Q: What are the two sequences?

A: The target is a homocysteine S-methyltransferase family protein from Lactobacillales, possibly just one domain: DYIRAGADIVTTSTYQATLQGLAQVGVSESQAEDLIRLTVQLAKAAREQVWKSLTKEEKSERIYPLISGDVGPYAAFLADGSAYTGLYDIDKQGLKNFHLHRIELLLDERVDILALETIPNAQEAESLLALLAEDFLQVEAYMSFTSQHGKPIS

The starting minibinder is: SPKQRVLINANILGRTLEFLATIDRDGNFELRALGPDEPDREAQAAFAQLFADVDADDEDGGYDEEVYEDEDGRPVFRLRR

The two are predicted to dock like this:
């Protein structure tokens, strides 16, 4: 796939942008949806601006860039450093519910891949994998998993 | 049945591992080790064990784990509910 071939990627600014987090600062659900969709639209516009600036020779040597929809872990929503500890007080269904709507919006805006970034524990990794299998089959996805302590992650 | 595939790059205890995770709709999944021919089987098994232990104390239990080798000699960890 394109990631393993080293394709250029334009990333949406959605790593920490969740409906739940935006609601905590007074952003309505519909406004949060609009903001998330706008980030994809802006990434696509940035891609077009770069692509349009290339010469014919440069285009012949490159692949049209991919749009990556970034999904950060639940710990990024907490903003309390738990991304490096891997310990959560939420169950798997809660994690699925937390990630669902943002992923739906990213896919509805037709990002080329989902980037599930810096997932700190197996429970969240499993929850995301299961969510994709249940609701979003055939989505191109990449996950980075990082455990910083070596203790079992529950 | 259709399966979802996700490429996983894992950093565990300073070791970098790659897996292709495939998952079916029943929640059974495989972690197929990727990367160079040099096996880091201890780290690969430790990573797979993290998933096998998810929900281990649940009534449905965690996963039953099987390990086999693919045609290139790389381990494949099958996790079944």
């Amino acid at each position: 796939d394109y990631i393993r071939a080293g394709a250029d990627i334009v990333t949406t600014s959605t790593y920490q942008a969740t409906l739940q987090g935006l609601a905590q600062v007074g952003v309505s659900e519909s406004q949060a949806e609009d903001l998330i969709r706008l980030t994809v639209q802006l990434a696509k516009a940035a891609r077009e601006q770069v692509w349009k600036s290339l010469t014919k020779e440069e285009k012949s040597e490159r692949i049209y860039p991919l749009i990556s929809g970034d999904v950060g872990p639940y710990a990024a929503f907490l903003a309390d450093g738990s991304a490096y500890t891997g310990l959560y007080d939420i169950d798997k269904q809660g994690l699925k519910n937390f990630h669902l709507h943002r992923i739906e919006l990213l896919l509805d805006e037709r990002v080329d891949i989902l980037a599930l970034e810096t997932i700190p524990n197996a429970q969240e990794a499993e929850s995301l994998l299961a969510l994709l299998a249940e609701d979003f089959l055939q989505v191109e996805a990449y996950m980075s998993f990082t455990s910083q302590h070596g203790k079992p992650i529950s | 049945s259709p399966k979802q595939r996700v490429l996983i790059n894992a950093n565990i205890l300073g070791r970098t591992l790659e897996f292709l995770a495939t998952i079916d709709r029943d929640g059974n999944f495989e972690l197929r080790a990727l990367g160079p021919d040099e096996p880091d089987r201890e780290a690969q098994a430790a990573f797979a064990q993290l998933f096998a232990d998810v929900d281990a104390d649940d009534e449905d239990g965690g996963y039953d784990e099987e390990v086999y080798e693919d045609e290139d000699g790389r381990p494949v960890f099958r996790l079944r509910r």

Q: Where do they meet?

A: The binder's first strand pairs with target strand A141 to S147, while its helix and loops meet the target's helical residues K92 and A122 to A133, and the loop around L137. Mutations are always in the binder. Residues numbered above 81 are the target's; lower ones are the binder's unless stated. All structures and binding effects here are computed, not measured.

Q: Will D to W at position 24 and F to W at 47 strengthen binding? D24 grazes A133, and helix residue F47 rests against F145.

A: No, predicted binding is far weaker, with no reliable placement of the binder. Either tryptophan may be too bulky.

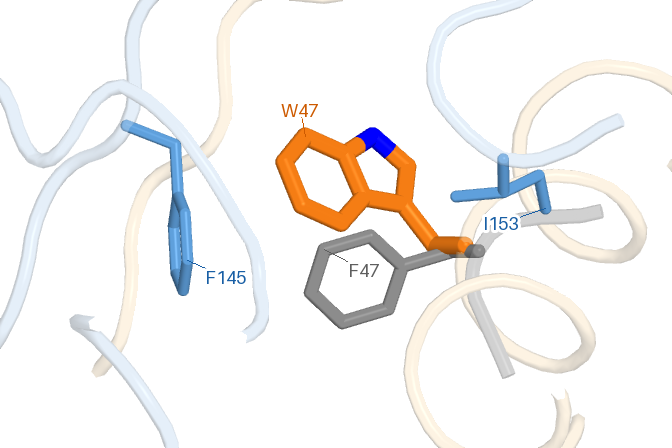
F to W at position 47 near target F145 and I153, with old side chains gray, new ones orange and target residues blue. Dashes in these pictures mark polar contacts in a single prediction; a bond that most other predictions lack is treated as absent in the text.

Q: Strand residue I23 touches L129 and A133, and helix residue L50 touches F145. With I to W at position 23 and L to I at 50, is the binder stronger or weaker?

A: Much weaker, as modelled. W23 adds A130, but I50 trades F145 for A122. Crowding or poorer cover of F145 could be responsible.

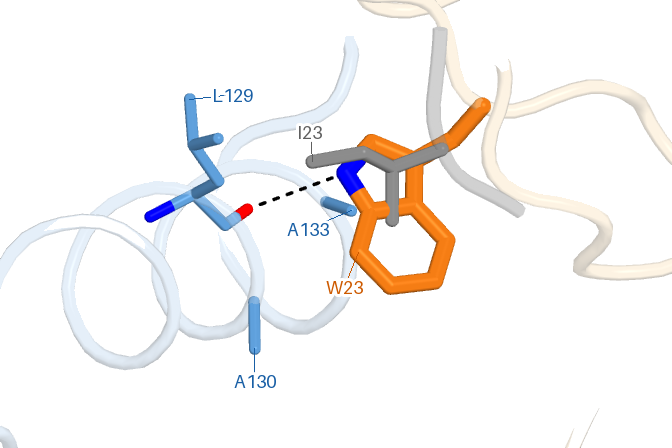
I to W at position 23, with target L129, A130 and A133.

Q: L7 touches Y142 and target R4, and helix residue V54 meets A122, Q123 and E126. Does L to Y at position 7, with L to V at 50 and V to Y at 54, improve or worsen binding?

A: It sharply worsens predicted binding. No dependable complex emerges, so the cause is unclear.

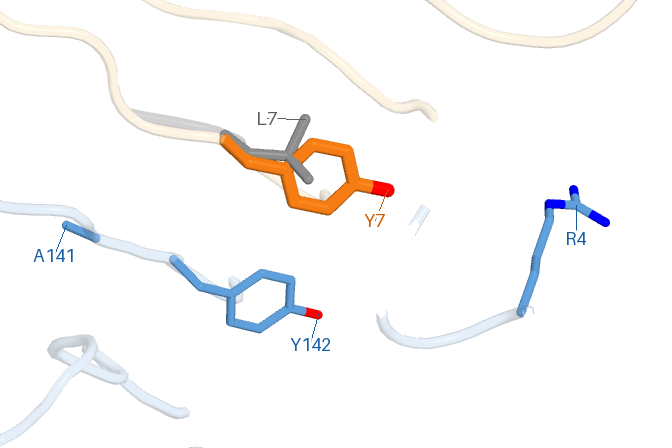
L to Y at position 7, with target R4, A141 and Y142.

Q: Will V to A at position 54 and R to I at 81 tighten binding? Terminal R81 forms a salt bridge with E126, near the like-charged K92.

A: Yes, predicted binding is stronger, making this the best design so far. A54 touches only A122, I81 lies against E126, and F29 reaches L129. The salt bridge and Y63's hydrogen bond to E126 disappear, so contacts alone don't explain the gain.

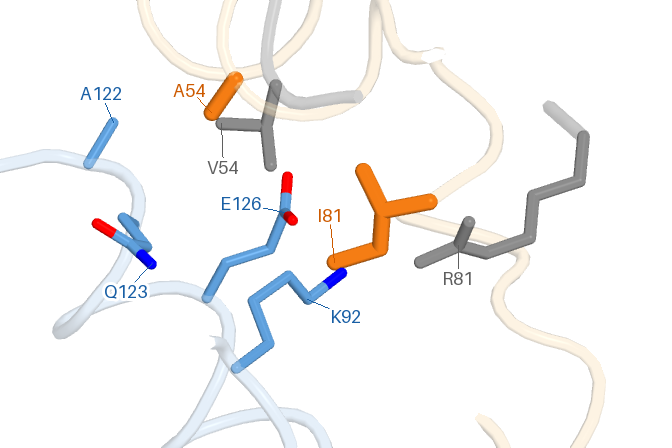
V to A at position 54 and R to I at 81, with target K92, A122, Q123 and E126.

Q: K3 and Q4 hydrogen-bond to the target loop's backbone, and V6 sits against L129, A141 and Y142. Is the mutant with K to Q at position 3, Q to H at 4 and V to A at 6 stronger or weaker?

A: Far weaker in the prediction, with no trustworthy arrangement. Alanine may leave a hydrophobic gap, though no mutation is isolated.

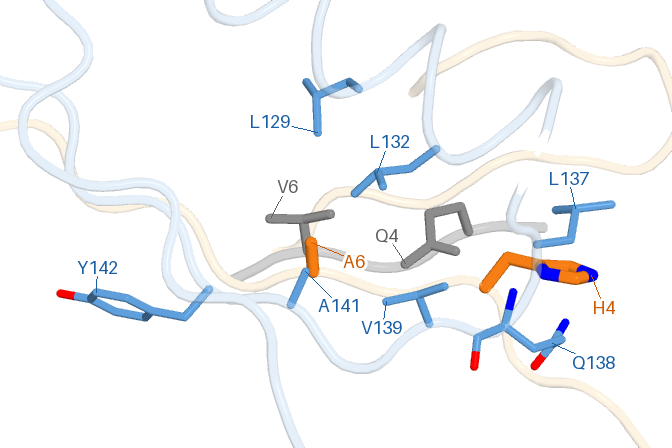
Q to H at position 4 and V to A at 6, laid onto the earlier pose, with target L129, L137 and Y142.

Q: Q4 also touches L132 and A133, N11 pairs with the target strand, and D55 bridges to K92 near E126. Do Q to K at position 4, N to Q at 11 and D to S at 55 help or hurt?

A: They help predicted binding, and all are carried forward. K4 hydrogen-bonds to the backbone of L137 and V139, Q11 touches T146, and S55 hydrogen-bonds to E126. Relieving repulsion from E126 may contribute, but credit can't be divided.

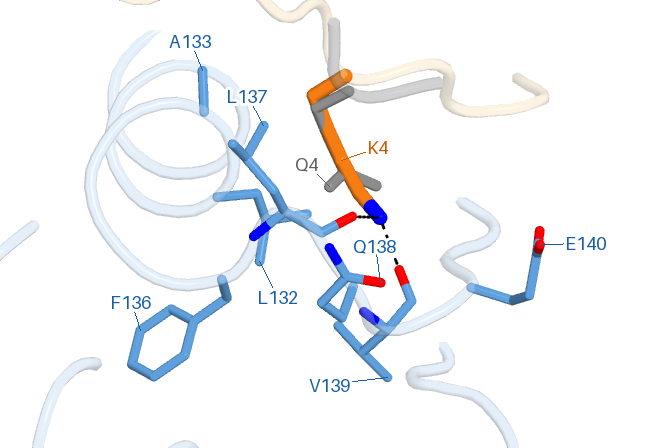
Q to K at position 4, with target L132, L137 and V139.

Q: Will I to M at position 12 and F to M at 29 strengthen binding? I12 now has no steady contact, and strand residue F29 touches L129.

A: No, modelled binding is about the same, and neither is kept. The methionines only brush S147 and L129, suggesting peripheral positions.

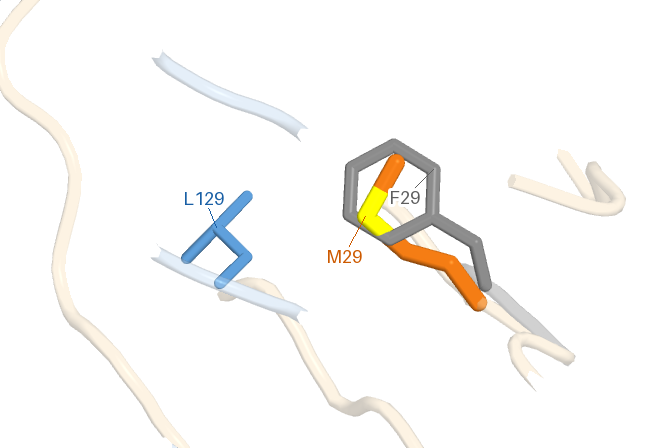
F to M at position 29, with target L129.

Q: Is the binder stronger or weaker with F to M at position 29 and I to R at 81, where isoleucine touches E126?

A: Stronger, as predicted, and this becomes the best design so far. R81 regains its E126 salt bridge, and D58 forms one with K92. Since M29 looked neutral alongside M12, these charge pairs are the likelier cause.

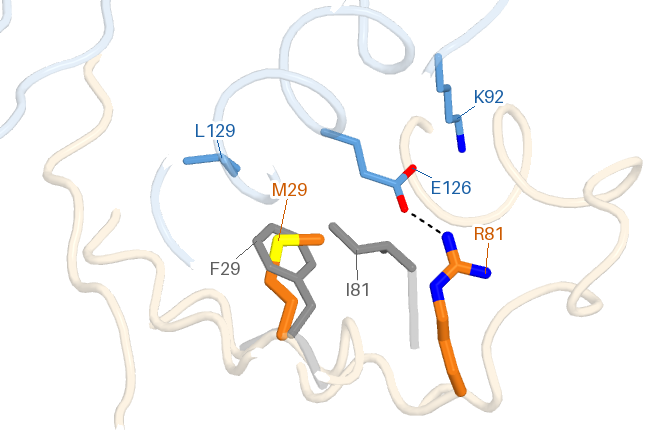
I to R at position 81 and F to M at 29, the old binder laid onto the new pose, with target K92, E126 and L129.

Q: P2 touches L137, and K4 hydrogen-bonds to the backbone of F136, L137 and V139. Do P to V at position 2 and K to P at 4 improve or worsen binding?

A: They worsen it in the model. V2 only skims L137. P4 keeps the nonpolar contacts but cannot donate hydrogen bonds, which probably matters.

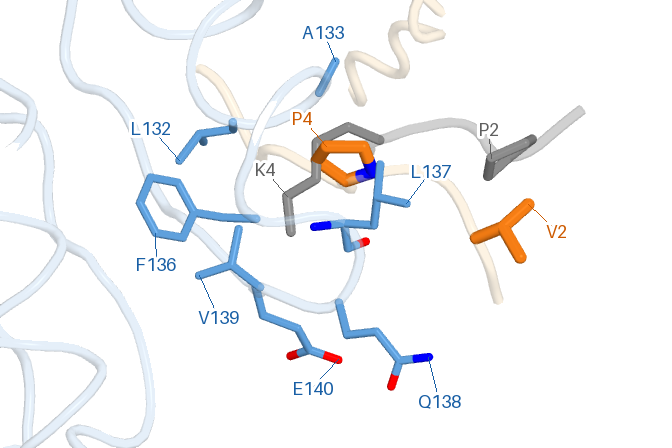
K to P at position 4 and P to V at 2, with target F136, L137 and V139.

Q: Will N to Q at position 9 and A to L at 54 tighten binding? N9 lies against Y142, and A54 against A122.

A: No, predicted binding is similar, so neither stays. Q9 hydrogen-bonds to Y142 and L54 reaches Q123 and E126, but S55's hydrogen bonds and D58's salt bridge vanish, perhaps cancelling the gains.

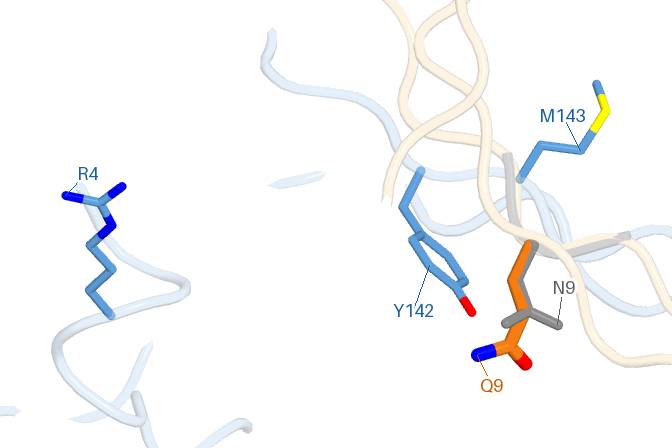
N to Q at position 9, with target R4, Y142 and M143.

Q: L7 touches Y142, and R81 pairs with E126. Is the mutant with L to Q at position 7 and R to E at 81 stronger or weaker?

A: Weaker, by prediction. Q7 keeps its backbone pairing with M143 but loses Y142. E81 faces E126 with like charge, probably repelling it, and D58's bridge breaks.

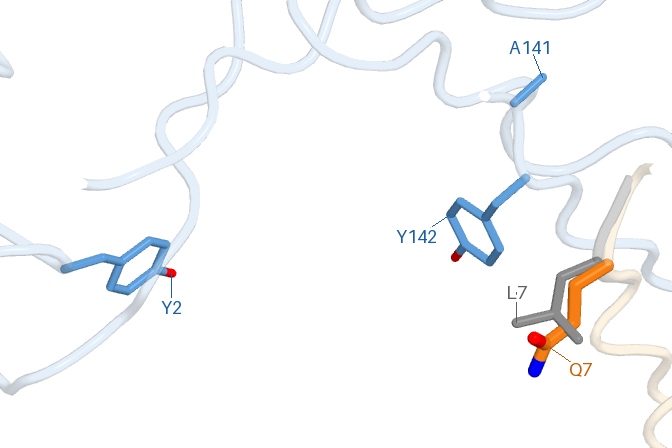
L to Q at position 7, with target Y2, A141 and Y142.

Q: Does L to A at position 7, with A to I at 10, help or hurt? A10 nestles against F145.

A: It greatly hurts predicted binding, leaving no convincing complex. Isoleucine may not fit there, though A7 could contribute.

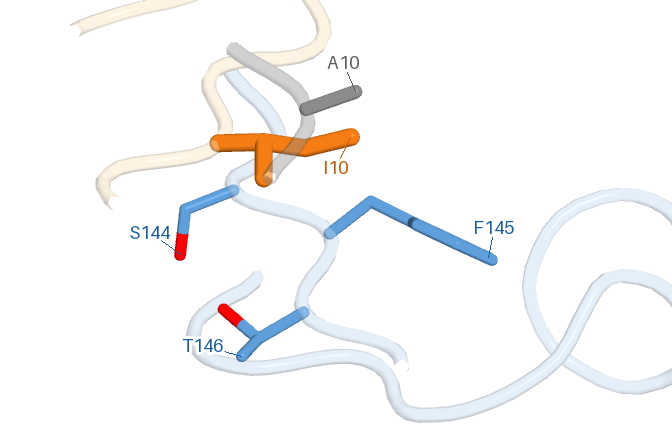
A to I at position 10, laid onto the earlier pose, with target S144, F145 and T146.

Q: Will K to H at position 4 and Y to F at 63 strengthen binding? K4 holds the target loop, and loop residue Y63 again hydrogen-bonds to E126.

A: No, computed binding is far weaker. H4 still hydrogen-bonds to the loop, but P2 loses L137 and V6 loses Y142. F63 lacks the hydroxyl for E126, although an earlier design improved while losing that bond, so the contacts explain this only partly.

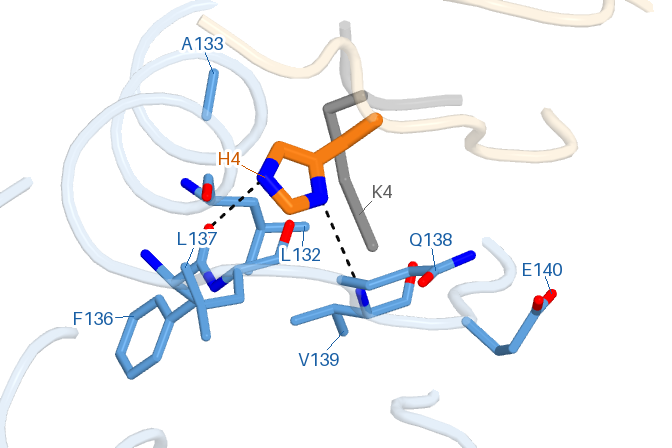
K to H at position 4, with target L132, F136 and L137.

Q: D24 grazes A133, and F47 covers F145. With D to E at position 24 and F to T at 47, is the binder stronger or weaker?

A: Weaker, as modelled. E24 remains marginal, while T47 scarcely reaches F145 and F51 shifts its contact from E126 to F145. Threonine is probably too small to replace the ring.

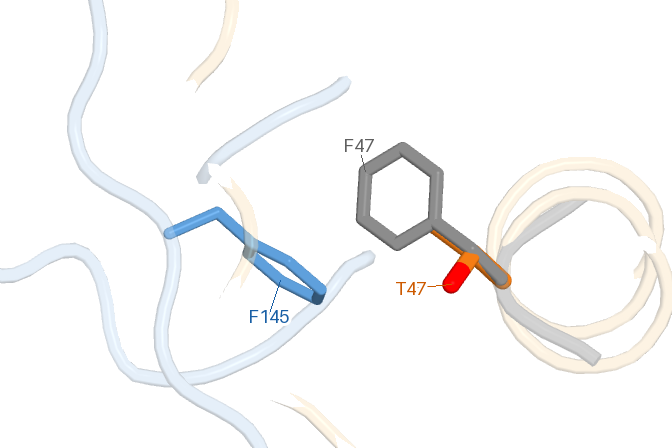
F to T at position 47, with target F145.

Q: Do L to Q at position 7 and E to L at 18 improve or worsen binding? L7 touches Y142; E18 now has no lasting contact.

A: Neither; the prediction looks neutral, and they aren't kept. Q7 retains only backbone pairing, and L18 makes no steady contact. This suggests E81 caused the earlier drop with Q7.

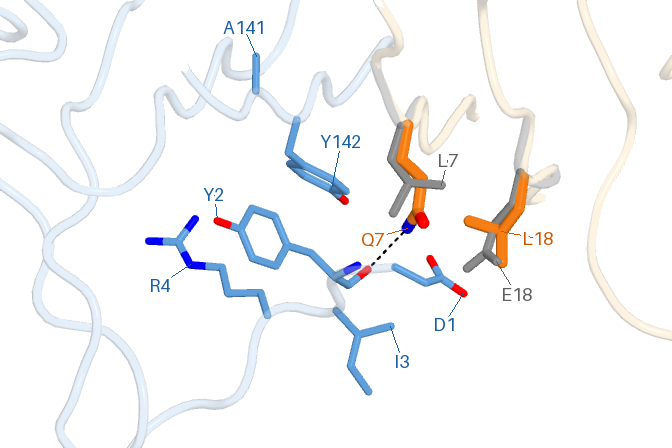
L to Q at position 7 and E to L at 18, with target R4, A141 and Y142.

Q: Will L to G at position 7, I to H at 12 and F to K at 51 tighten binding? Helix residue F51 lies across A122, A125 and E126.

A: No, predicted binding is far weaker, with no reliable placement. Glycine may loosen the strand, and lysine may suit the alanine patch poorly.

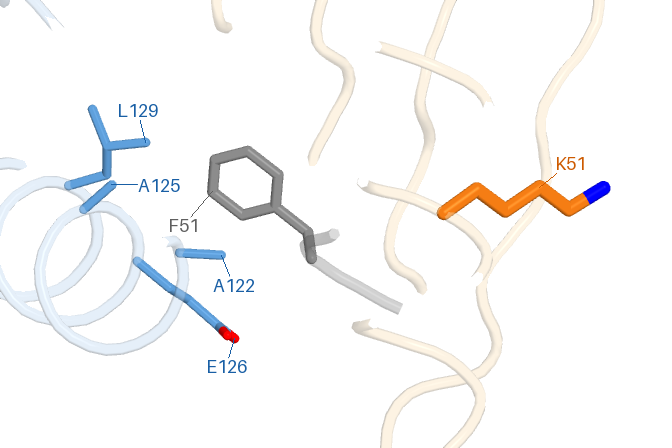
F to K at position 51, laid onto the earlier pose, with target A122, A125, E126 and L129.

Q: K4 holds the loop backbone and R81 pairs with E126. Is the mutant with K to L at position 4 and R to G at 81 stronger or weaker?

A: Weaker, in the prediction. L4 keeps the nonpolar contacts without the hydrogen bonds, and G81 loses touch with the target. Either loss could matter.

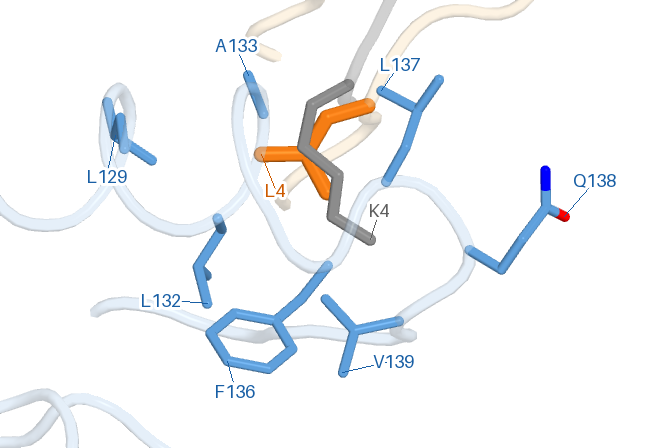
K to L at position 4, with target F136, L137 and V139.

Q: Which design is best overall?

A: The one carrying K4, Q11, M29, A54 and S55, with R81 restored. It is predicted to bind far better than the start, with a confidently modelled interface: SPKKRVLINAQILGRTLEFLATIDRDGNMELRALGPDEPDREAQAAFAQLFADASADDEDGGYDEEVYEDEDGRPVFRLRR

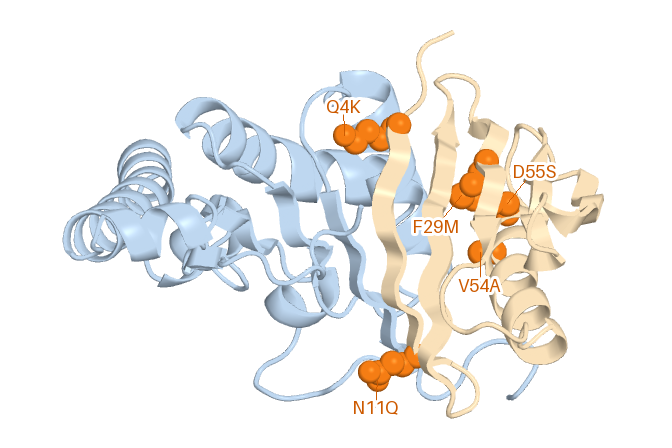
The final complex, target pale blue and binder pale orange, with side chains that differ from the start as orange spheres.

Q: What does this target want from a binder?

A: The predictions favor a strand whose backbone pairs with M143, F145 and S147, with small A10 and hydrophobic F47 and L50 around F145. They favor nonpolar V6 and I23 by L129, F51 over the alanine patch, and lysine at position 4 donating hydrogen bonds to the loop. Around K92 and E126, they favor complementary polar groups: S55, D58, Y63 and R81.

Positions 12, 18 and 29 look tolerant, and position 7 accepts glutamine. The predictions disfavor an acid at 81, histidine, proline or leucine at 4, extra bulk at 10, 23 or 47, and shrinking 6, 7 or 47, although all these were tried alongside other mutations.